Mutating an antibody Fv against a PadR family regulator

The target is a PadR family transcriptional regulator from Actinomycetes, possibly a single domain of the full protein. Its binding site spans several strands and the neighbouring loops and helices.

Target sequence: MEPLGRIGRATVDVLAVLLDSDRPRWGLEIIKLTGRPSGSVYPLLDRLERAGWVTSEWDDDSDRRGPRRRMYVLTPEGAREAARVRARRSARAGTTPTTRPEAAR

Starting antibody Fv: VH: QVQLVQSGAEVKKPGASVKVSCKASGYTFTDYIIHWVRQAPGQGLEWMGYIVPEDGSTKYNEKFKGKATMTSDTSASTAYMELSSLRSDDTAVYYCARYVLRKGGFAYWGQGTTVTVSS VL: DIVMTQSPSTLSASVGDRVTITCKASQSGNYFEAWYQQKPGKAPKLLISDFAGLQSGVPSRFSGSGSGTEFTLTISSLQPDDFATYFCQQATLFLATFGQGTKLEIK

Co-folded model of the target and the binder:
């Protein structure tokens, strides 16, 4: 996995959505959940995939109607790095950003 | 607490079908995927696929395409798996399970449903 | 297609022994790795993963290691409660593949 160098706010938001997801997410969901425009999110996902932070597949479910969806998940190394980014922000801010809770709550 | 409670054991004849249920509680059902895993007697675990309750989309292991049909009823917080055209080699325990990314694996499992196919 | 091959298929050991179970994947890749314990008549239990380490409530005598295509589960001092079948797994959120299992029996 390649390091990304600087990690901007849009990248942090995309990583947080993926880290809190126990399911694959498609591009429109990530746009909706981050509140970031498609012109920012899709290039970030492409860069993250090229760097080995995410992987993606076409959703080929024949029972679903509508256009094919490109689904995204963190790789194991991407998930570790996203967790480190979240931990650094929590330590500096003194609060943990609240995203959708894990099922244990 | 997160619980997955499955329907009871089934005995079926070859050619019949069976529908196994998996009722979820302790979390928002539509937020998470339900996976299905089978285990034939004396054998290992085989991943069968998953259903996304929010939109009903599915992904199947190729081995089980045409054999298994996964659905859900969000108003009942329940996932279903139907097995069609049963054969004796469909005899197995069928589990529903939830993958938890933060734990790195299937952290929650139903108790299993034994399906026995015999003449 | 990823094939997970565990060895040995059956392991006989005594209380107090150090045991090691090995899992080999047919291909390398970016997958989550996990180990499960299963006792007769029960669902599998997640023991350890490469992402999150030892799961809550799992004794510290269990450890996992490995990289690339080879992964091990080690029990440092076998206890009576540890006689069970163990499965390795590789997964993404898109798919999962289990090893065929290792039955750990009392000698």
């Amino acid at each position: 996995m390649e390091p990304l160098g600087r990690i901007g706010r849009a990248t942090v938001d995309v990583l947080a959505v993926l880290l809190d997801s126990d399911r694959p997410r498609w591009g429109l969901e990530i746009i909706k959940l981050t509140g970031r425009p498609s012109g920012s999110v899709y290039p970030l996902l492409d860069r993250l995939e090229r760097a080995g932070w995410v992987t993606s597949e076409w959703d080929d479910d024949s029972d679903r109607r509508g256009p094919r969806r490109r689904m995204y998940v963190l790789t194991p190394e991407g998930a570790r790095e996203a967790a480190r980014v979240r931990a650094r922000r929590s330590a500096r801010a003194g609060t943990t950003p609240t995203t959708r809770p894990e099922a244990a709550r | 607490q997160v619980q997955l409670v499955q329907s009871g054991a089934e005995v079926k004849k070859p050619g019949a079908s069976v529908k196994v249920s998996c009722k979820a509680s302790g979390y928002t059902f539509t937020d998470y995927i339900i996976h299905w895993v089978r285990q034939a007697p004396g054998q290992g675990l085989e991943w069968m696929g998953y259903i996304v309750p929010e939109d009903g989309s599915t992904k199947y292991n190729e081995k089980f395409k045409g054999k298994a049909t996964m659905t859900s009823d969000t108003s009942a917080s329940t996932a279903y798996m139907e097995l069609s055209s049963l054969r004796s080699d469909d005899t197995a325990v069928y589990y529903c399970a939830r993958y938890v990314l933060r734990k790195g694996g299937f952290a929650y499992w139903g108790q299993g449903t034994t399906v026995t196919v015999s003449s | 297609d990823i094939v997970m091959t565990q060895s040995p298929s059956t392991l006989s050991a005594s209380v107090g022994d150090r045991v090691t179970i090995t899992c080999k994947a047919s291909q390398s890749g970016n997958y989550f790795e996990a180990w499960y314990q299963q006792k007769p008549g029960k669902a599998p239990k997640l023991l350890i993963s490469d992402f999150a380490g030892l799961q809550s409530g799992v004794p510290s005598r269990f450890s996992g290691s490995g990289s690339g295509t080879e992964f091990t589960l080690t029990i440092s001092s076998l206890q009576p409660d540890d006689f069970a079948t163990y499965f390795c797994q590789q997964a993404t959120l898109f798919l999962a593949t289990f090893g065929q299992g290792t039955k750990l029996e009392i000698k």

Numbering runs sequentially along each chain and follows no antibody scheme. The target's site includes the loop around Asp22, Arg23 and Pro24, strand residues such as Glu57 and Val73, the loop carrying Asp61 and Ser62, and the helix containing Pro76 and Arg80.

All structures and outcomes here are computed predictions, with no affinity measurements behind them. Each mutant is built on and compared with the current lead, which at first is the starting Fv.

What does L93I do in VL CDR-L3?

Result: Predicted affinity falls sharply. VL Leu93 rests against target Asp22, Arg23, Pro24 and Val73, whereas the mutant cannot be placed reliably. Isoleucine is the same size but branches nearer the backbone, which suggests that shape matters here.

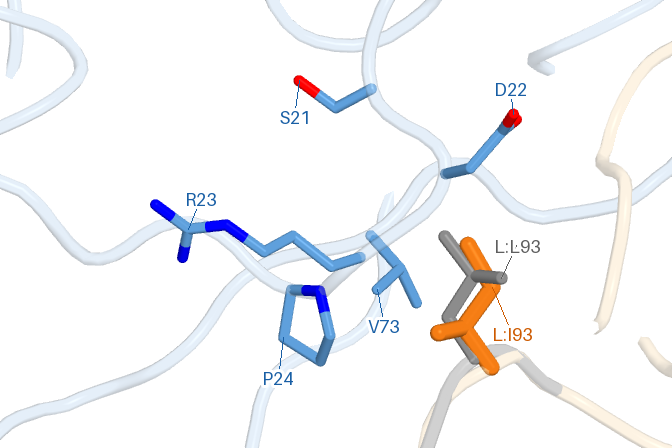
VL L93I beside target Ser21 to Pro24 and Val73, with the old side chain gray, the new one orange and target residues blue. Dashes in these pictures mark polar contacts in a single prediction; the text follows the consensus of the predictions, so the two can differ.

What about F94G at the next VL position?

Result: Predicted affinity falls steeply. VL Phe94 covers target Pro24 and the strand residues Ser56, Glu57 and Met71 to Val73. Glycine has no side chain to fill that space, which probably explains why no dependable complex emerges.

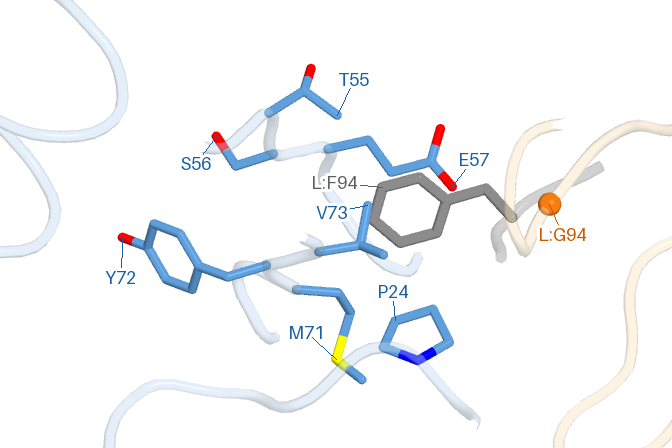
VL F94G with target Pro24, Thr55 to Glu57 and Met71 to Val73.

How does Y99F in VH CDR-H3 fare?

Result: Predicted affinity rises greatly, and this mutant becomes the current lead. With or without its hydroxyl, the ring only grazes target Asp22. Elsewhere, VL Asn30 gains hydrogen bonds to the backbone of target Gly52 and Glu77, while VL Phe32 loses target Ala79. Local contacts do not explain the gain, so it may be indirect.

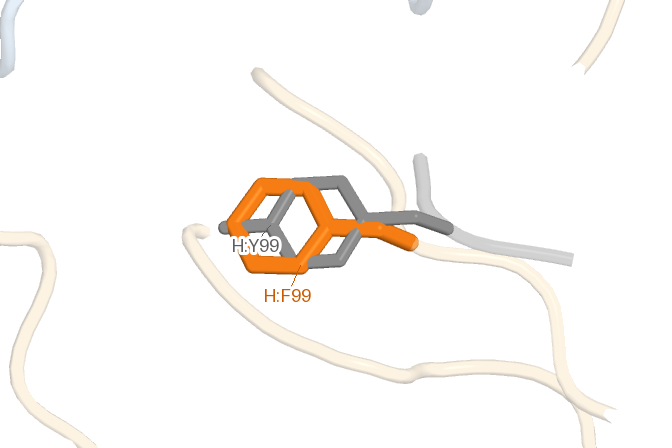
VH Y99F, with no target residue near enough to draw.

What happens with VH V100S + VL N30L, in CDR-H3 and CDR-L1?

Result: There is a large fall in predicted affinity, and the pose is uncertain. In the current lead, VH Val100 hardly reaches target Asp22, while VL Asn30 hydrogen-bonds to target Thr75 and the backbone of Gly52 and Glu77. A leucine side chain cannot form such bonds, although this pair does not separate the two effects.

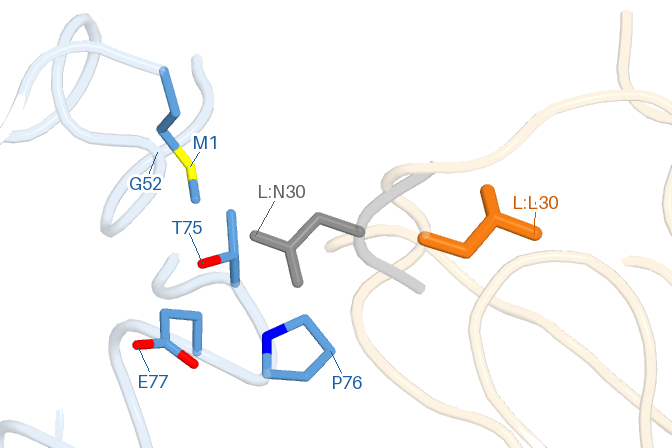
VL N30L, overlaid on the earlier pose, with target Met1, Gly52 and Thr75 to Glu77.

How does VL CDR-L3 respond to F94M?

Result: Predicted affinity holds about level, and the current lead keeps VL Phe94. Methionine still contacts target Pro24, Ser56, Glu57, Met71 and Val73, though not Thr55 or Tyr72. Set beside the glycine mutant, this suggests that hydrophobic bulk matters more than aromaticity.

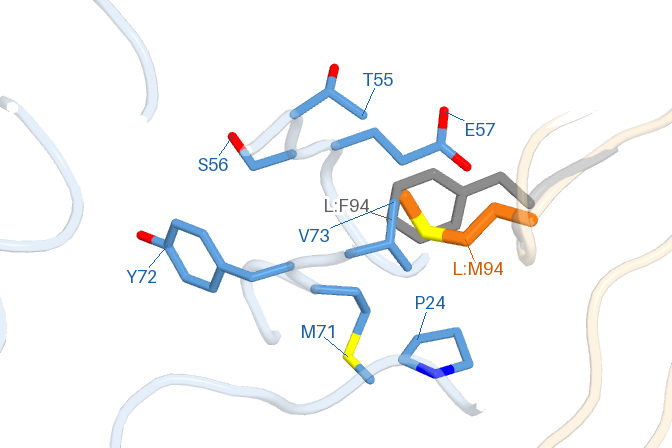
VL F94M with target Pro24, Thr55 to Glu57 and Met71 to Val73.

What comes of V52I in VH CDR-H2?

Result: Predicted affinity rises, and the mutation joins VH Y99F in the current lead. Both valine and isoleucine lie against target Arg23. The extra carbon may fit the nonpolar part of the arginine more snugly, although no new partner appears.

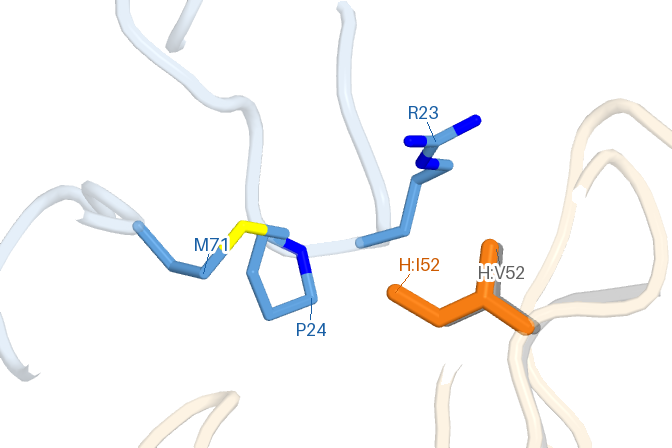
VH V52I near target Arg23, Pro24 and Met71.

What is the effect of L95R in VL CDR-L3?

Result: Predicted affinity is essentially unchanged, so the current lead stays. VL Leu95 has no lasting target contact, while arginine forms a salt bridge with target Glu57. The cost of desolvating and ordering a long, charged side chain may offset that attraction.

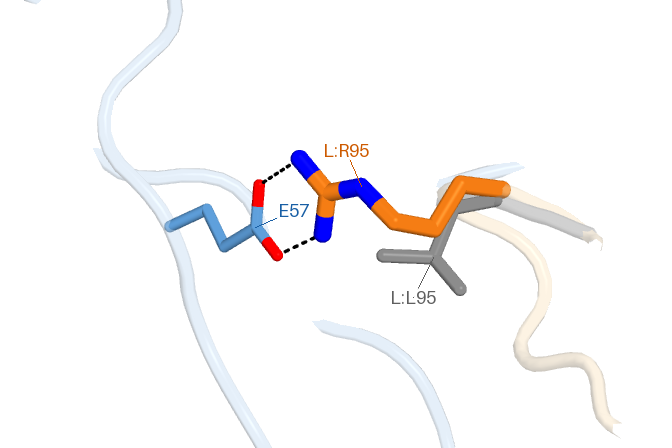
VL L95R and target Glu57.

How does VH E54D + VL F32L, in CDR-H2 and CDR-L1, compare?

Result: Predicted affinity falls heavily, with no trustworthy pose. In the current lead, VH Glu54 forms a salt bridge with target Arg23, close to the like-charged Glu29, and VL Phe32 leans on target Thr75 and Pro76. Both replacements have less reach, and either or both could be responsible.

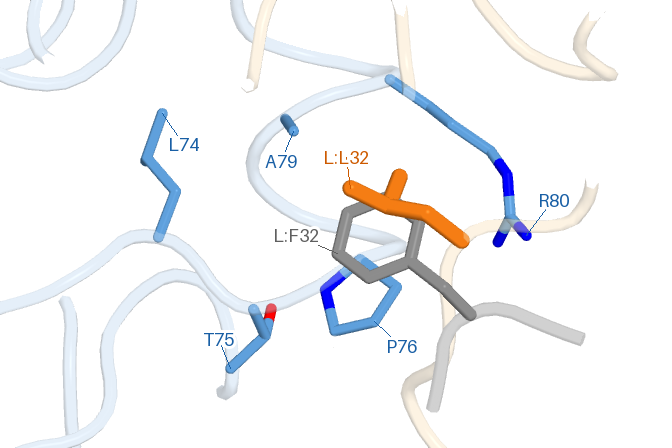
VL F32L with target Leu74 to Pro76, Ala79 and Arg80.

And VH G26N + VL L93V, in CDR-H1 and CDR-L3?

Result: Predicted affinity falls far below that of the current lead. Neither residue at VH 26 holds a target contact. At VL 93, valine keeps target Val73 and picks up Pro24 but gives up Asp22 and Arg23. The salt bridge from VH Arg98 to target Asp22 also disappears. As with L93I, branching near the backbone may fit poorly, though G26N could contribute.

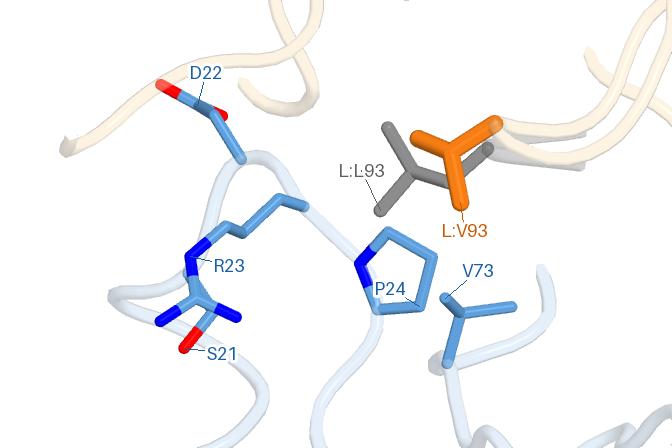
VL L93V beside target Ser21 to Pro24 and Val73.

What follows from N30G in VL CDR-L1?

Result: The fall in predicted affinity is large. VL Asn30 bonds to the backbone of target Gly52 and Glu77 and lies against Thr75 and Pro76, and glycine keeps none of this. The Fv moves, with VH Asp55 trading target Arg69 for Arg23. Asn30 thus appears to help position the whole binder.

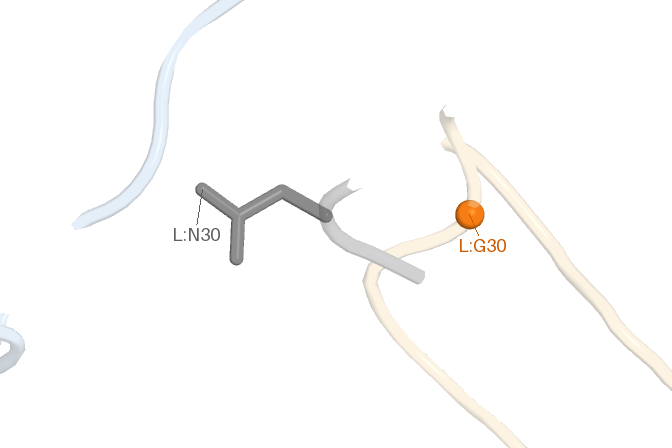
VL N30G, with the earlier binder overlaid on the mutant's pose and no target residue near enough to draw.

What does the neighbouring VL mutation Y31I do?

Result: Predicted affinity falls sharply. VL Tyr31 only brushes target Pro76, whereas isoleucine meets target Thr55 in an altered pose, where VH Asp55 and Ser57 both lose target Arg69. The tyrosine may support the shape of its loop despite making little contact itself.

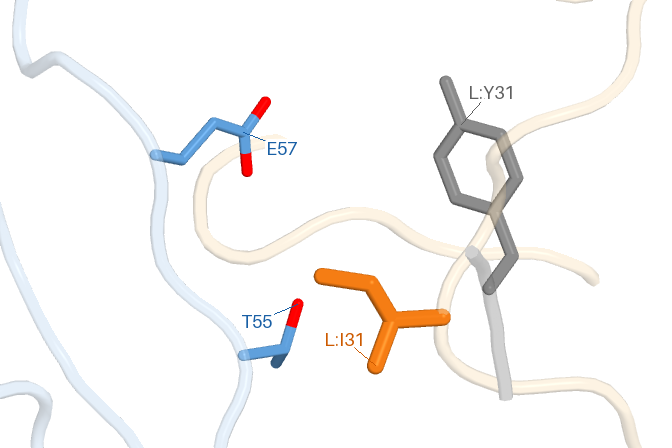
VL Y31I with target Thr55 and Glu57, the earlier binder overlaid on the mutant's pose.

How does the pairing VH V100S + VL N30G fare?

Result: Predicted affinity falls steeply, and no reliable complex is modelled. The pair removes a valine that skims target Asp22 and the amide that bonds to target Gly52 and Glu77. N30G alone already causes a large fall, so little can be concluded about V100S.

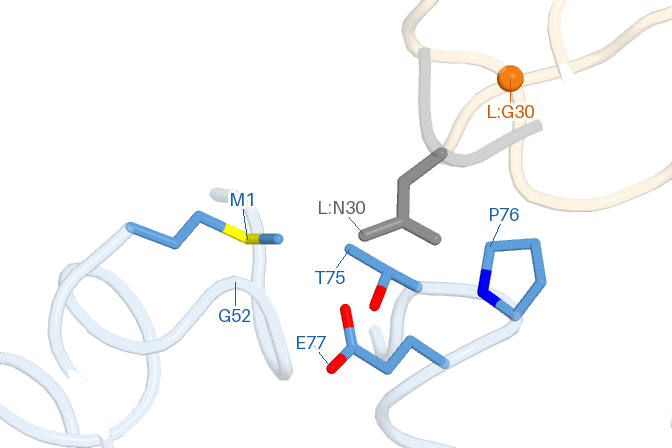
VL N30G, overlaid on the earlier pose, with target Met1, Gly52 and Thr75 to Glu77.

What about T58Q in VH CDR-H2?

Result: Predicted affinity stays much the same, and VH Thr58 is retained. Glutamine keeps the backbone hydrogen bond to target Ser62 and rests against that residue, but loses threonine's bond to the Asp61 backbone. Elsewhere, VH Tyr60 gains contact with target Asp61, while VH Arg98 loses its salt bridge to target Asp22. These changes may roughly cancel.

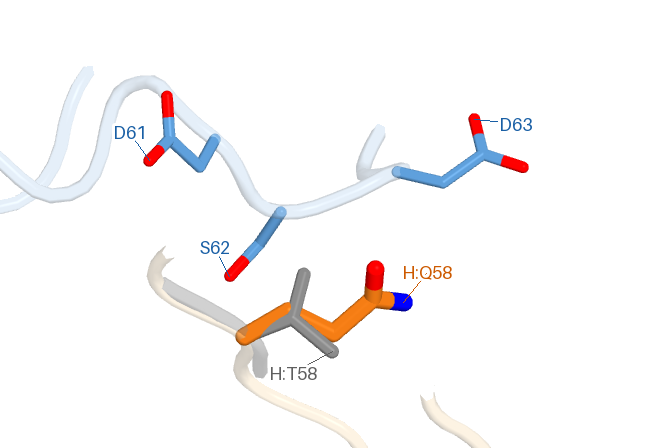
VH T58Q beside target Asp61, Ser62 and Asp63.

What happens with VH I33A + VL L95R, in CDR-H1 and CDR-L3?

Result: Predicted affinity rises, and both mutations enter the current lead. VH Ile33 sits against target Arg23 and Pro24, while alanine scarcely reaches Arg23. VH Tyr50 and VL Leu93 now contact target Pro24, and VL Arg95 pairs with target Glu57. Since L95R alone is neutral in the same background, I33A seems to make the difference, perhaps by letting its neighbours settle around the target loop. Whether it needs Arg95 is untested.

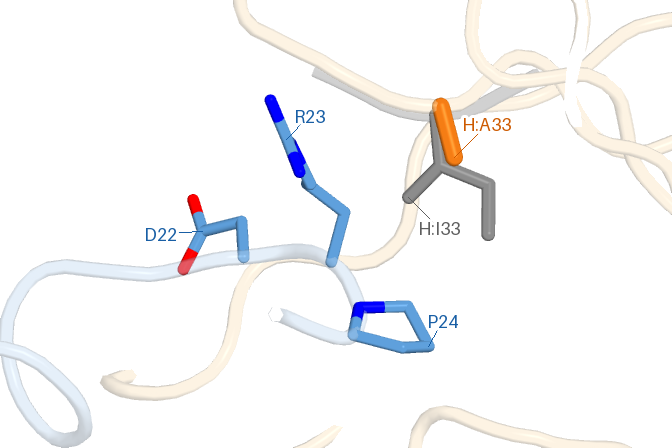
VH I33A with target Asp22, Arg23 and Pro24.

How does VH CDR-H3 respond to R102S?

Result: No real change in predicted affinity follows, and the current lead stands. VH Arg102 makes only glancing contact with target Asp22, and serine has no steady partner. This arginine's charge therefore seems to contribute little.

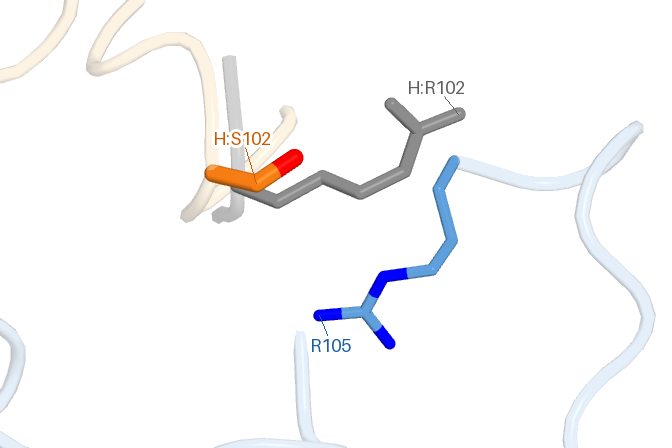
VH R102S and target Arg105.

What comes of VH A33W + L101F, in CDR-H1 and CDR-H3?

Result: Predicted affinity falls by a wide margin. In the current lead, VH Ala33 just reaches target Arg23, while VH Leu101 contacts target Leu19 and bonds through its backbone to Asp22. In the mutant, tryptophan meets target Pro24, and phenylalanine lies on Asp22 to Pro24 and Val73. The Fv shifts, separating VH Tyr50 and Ile52 from target Pro24 and Arg23. Crowding around this loop is plausible, but neither mutation can be singled out.

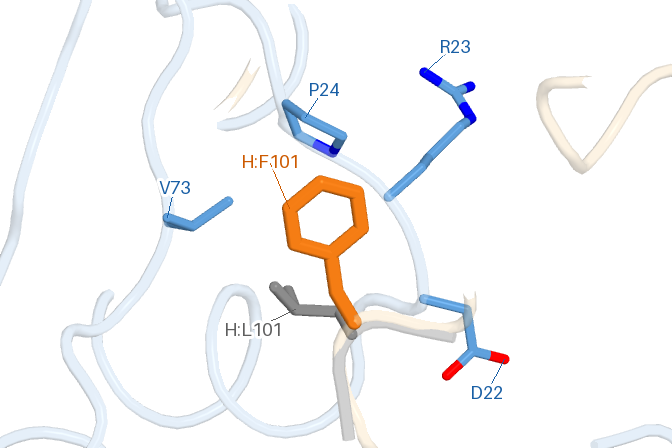
VH L101F with target Asp22 to Pro24 and Val73, the earlier binder overlaid on the mutant's pose.

What does the charge reversal K103E do in VH CDR-H3?

Result: Predicted affinity is about unchanged, and VH Lys103 stays. Neither lysine nor glutamate engages the target consistently, which probably explains why either charge is tolerated.

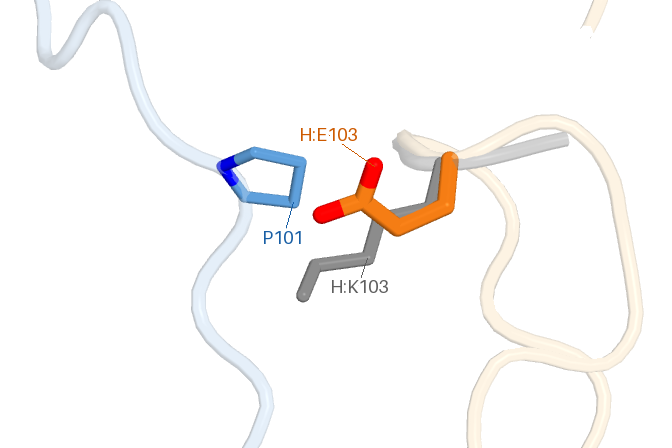
VH K103E and target Pro101.

How does N30L in VL CDR-L1 fare on its own?

Result: Predicted affinity falls sharply. VL Asn30 hydrogen-bonds to target Gly52, Thr75 and Glu77, whereas leucine merely skims Thr75 and Pro76. Backbone bonds from VH Thr58 to target Ser62 and from VH Tyr60 to target Asp61 are also lost, although Thr58 finds new bonds to Asp61. Leucine is close to asparagine in size, so the polar amide is probably what this position needs.

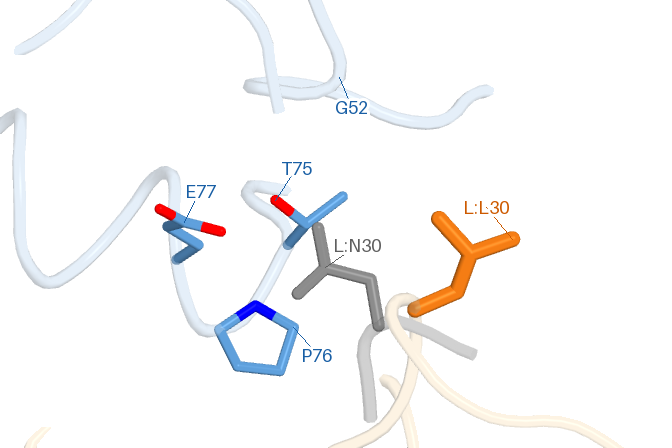
VL N30L with target Gly52 and Thr75 to Glu77.

The best design overall carries VH I33A + V52I + Y99F and VL L95R. Its predicted affinity is far above that of the starting Fv, and its interface is modelled with confidence.

Final sequence: VH: QVQLVQSGAEVKKPGASVKVSCKASGYTFTDYAIHWVRQAPGQGLEWMGYIIPEDGSTKYNEKFKGKATMTSDTSASTAYMELSSLRSDDTAVYYCARFVLRKGGFAYWGQGTTVTVSS VL: DIVMTQSPSTLSASVGDRVTITCKASQSGNYFEAWYQQKPGKAPKLLISDFAGLQSGVPSRFSGSGSGTEFTLTISSLQPDDFATYFCQQATLFRATFGQGTKLEIK

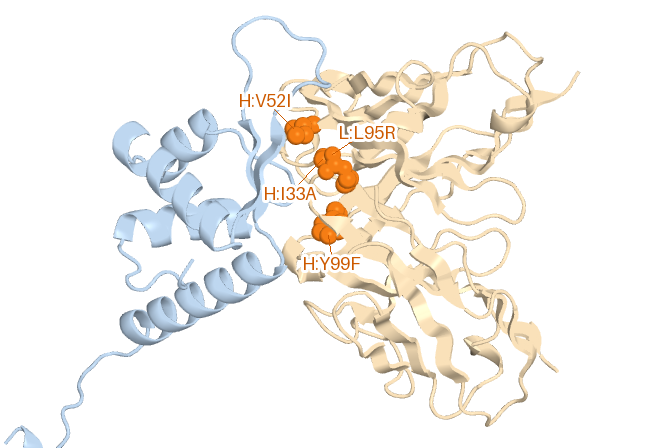
The whole final complex, with the target pale blue, the binder pale orange and side chains that differ from the start as orange spheres.

What does this target want from a binder? In VL, the predictions favor asparagine at 30 to hydrogen-bond around target Gly52, Thr75 and Glu77, and leucine at 93 to fit between the target's Asp22 to Pro24 loop and Val73. They also favor a large hydrophobic residue at VL 94, either phenylalanine or methionine, over the strands, and tyrosine over isoleucine at VL 31.

In VH, they favor phenylalanine at 99, isoleucine at 52 against target Arg23, and a small alanine at 33, at least alongside VL Arg95. Salt bridges complete the modelled interface, including VH Glu54 with target Arg23, VH Asp55 with target Arg69 and VL Asp50 with target Arg80, though these three are not tested individually. VH 58, 102 and 103 tolerate the replacements tried.

The predictions argue against glycine or leucine at VL 30, branching near the backbone at VL 93, removing the side chain at VL 94, and placing large aromatics at VH 33 and 101 together. Shortening VH Glu54 and VL Phe32 at the same time is also disfavored.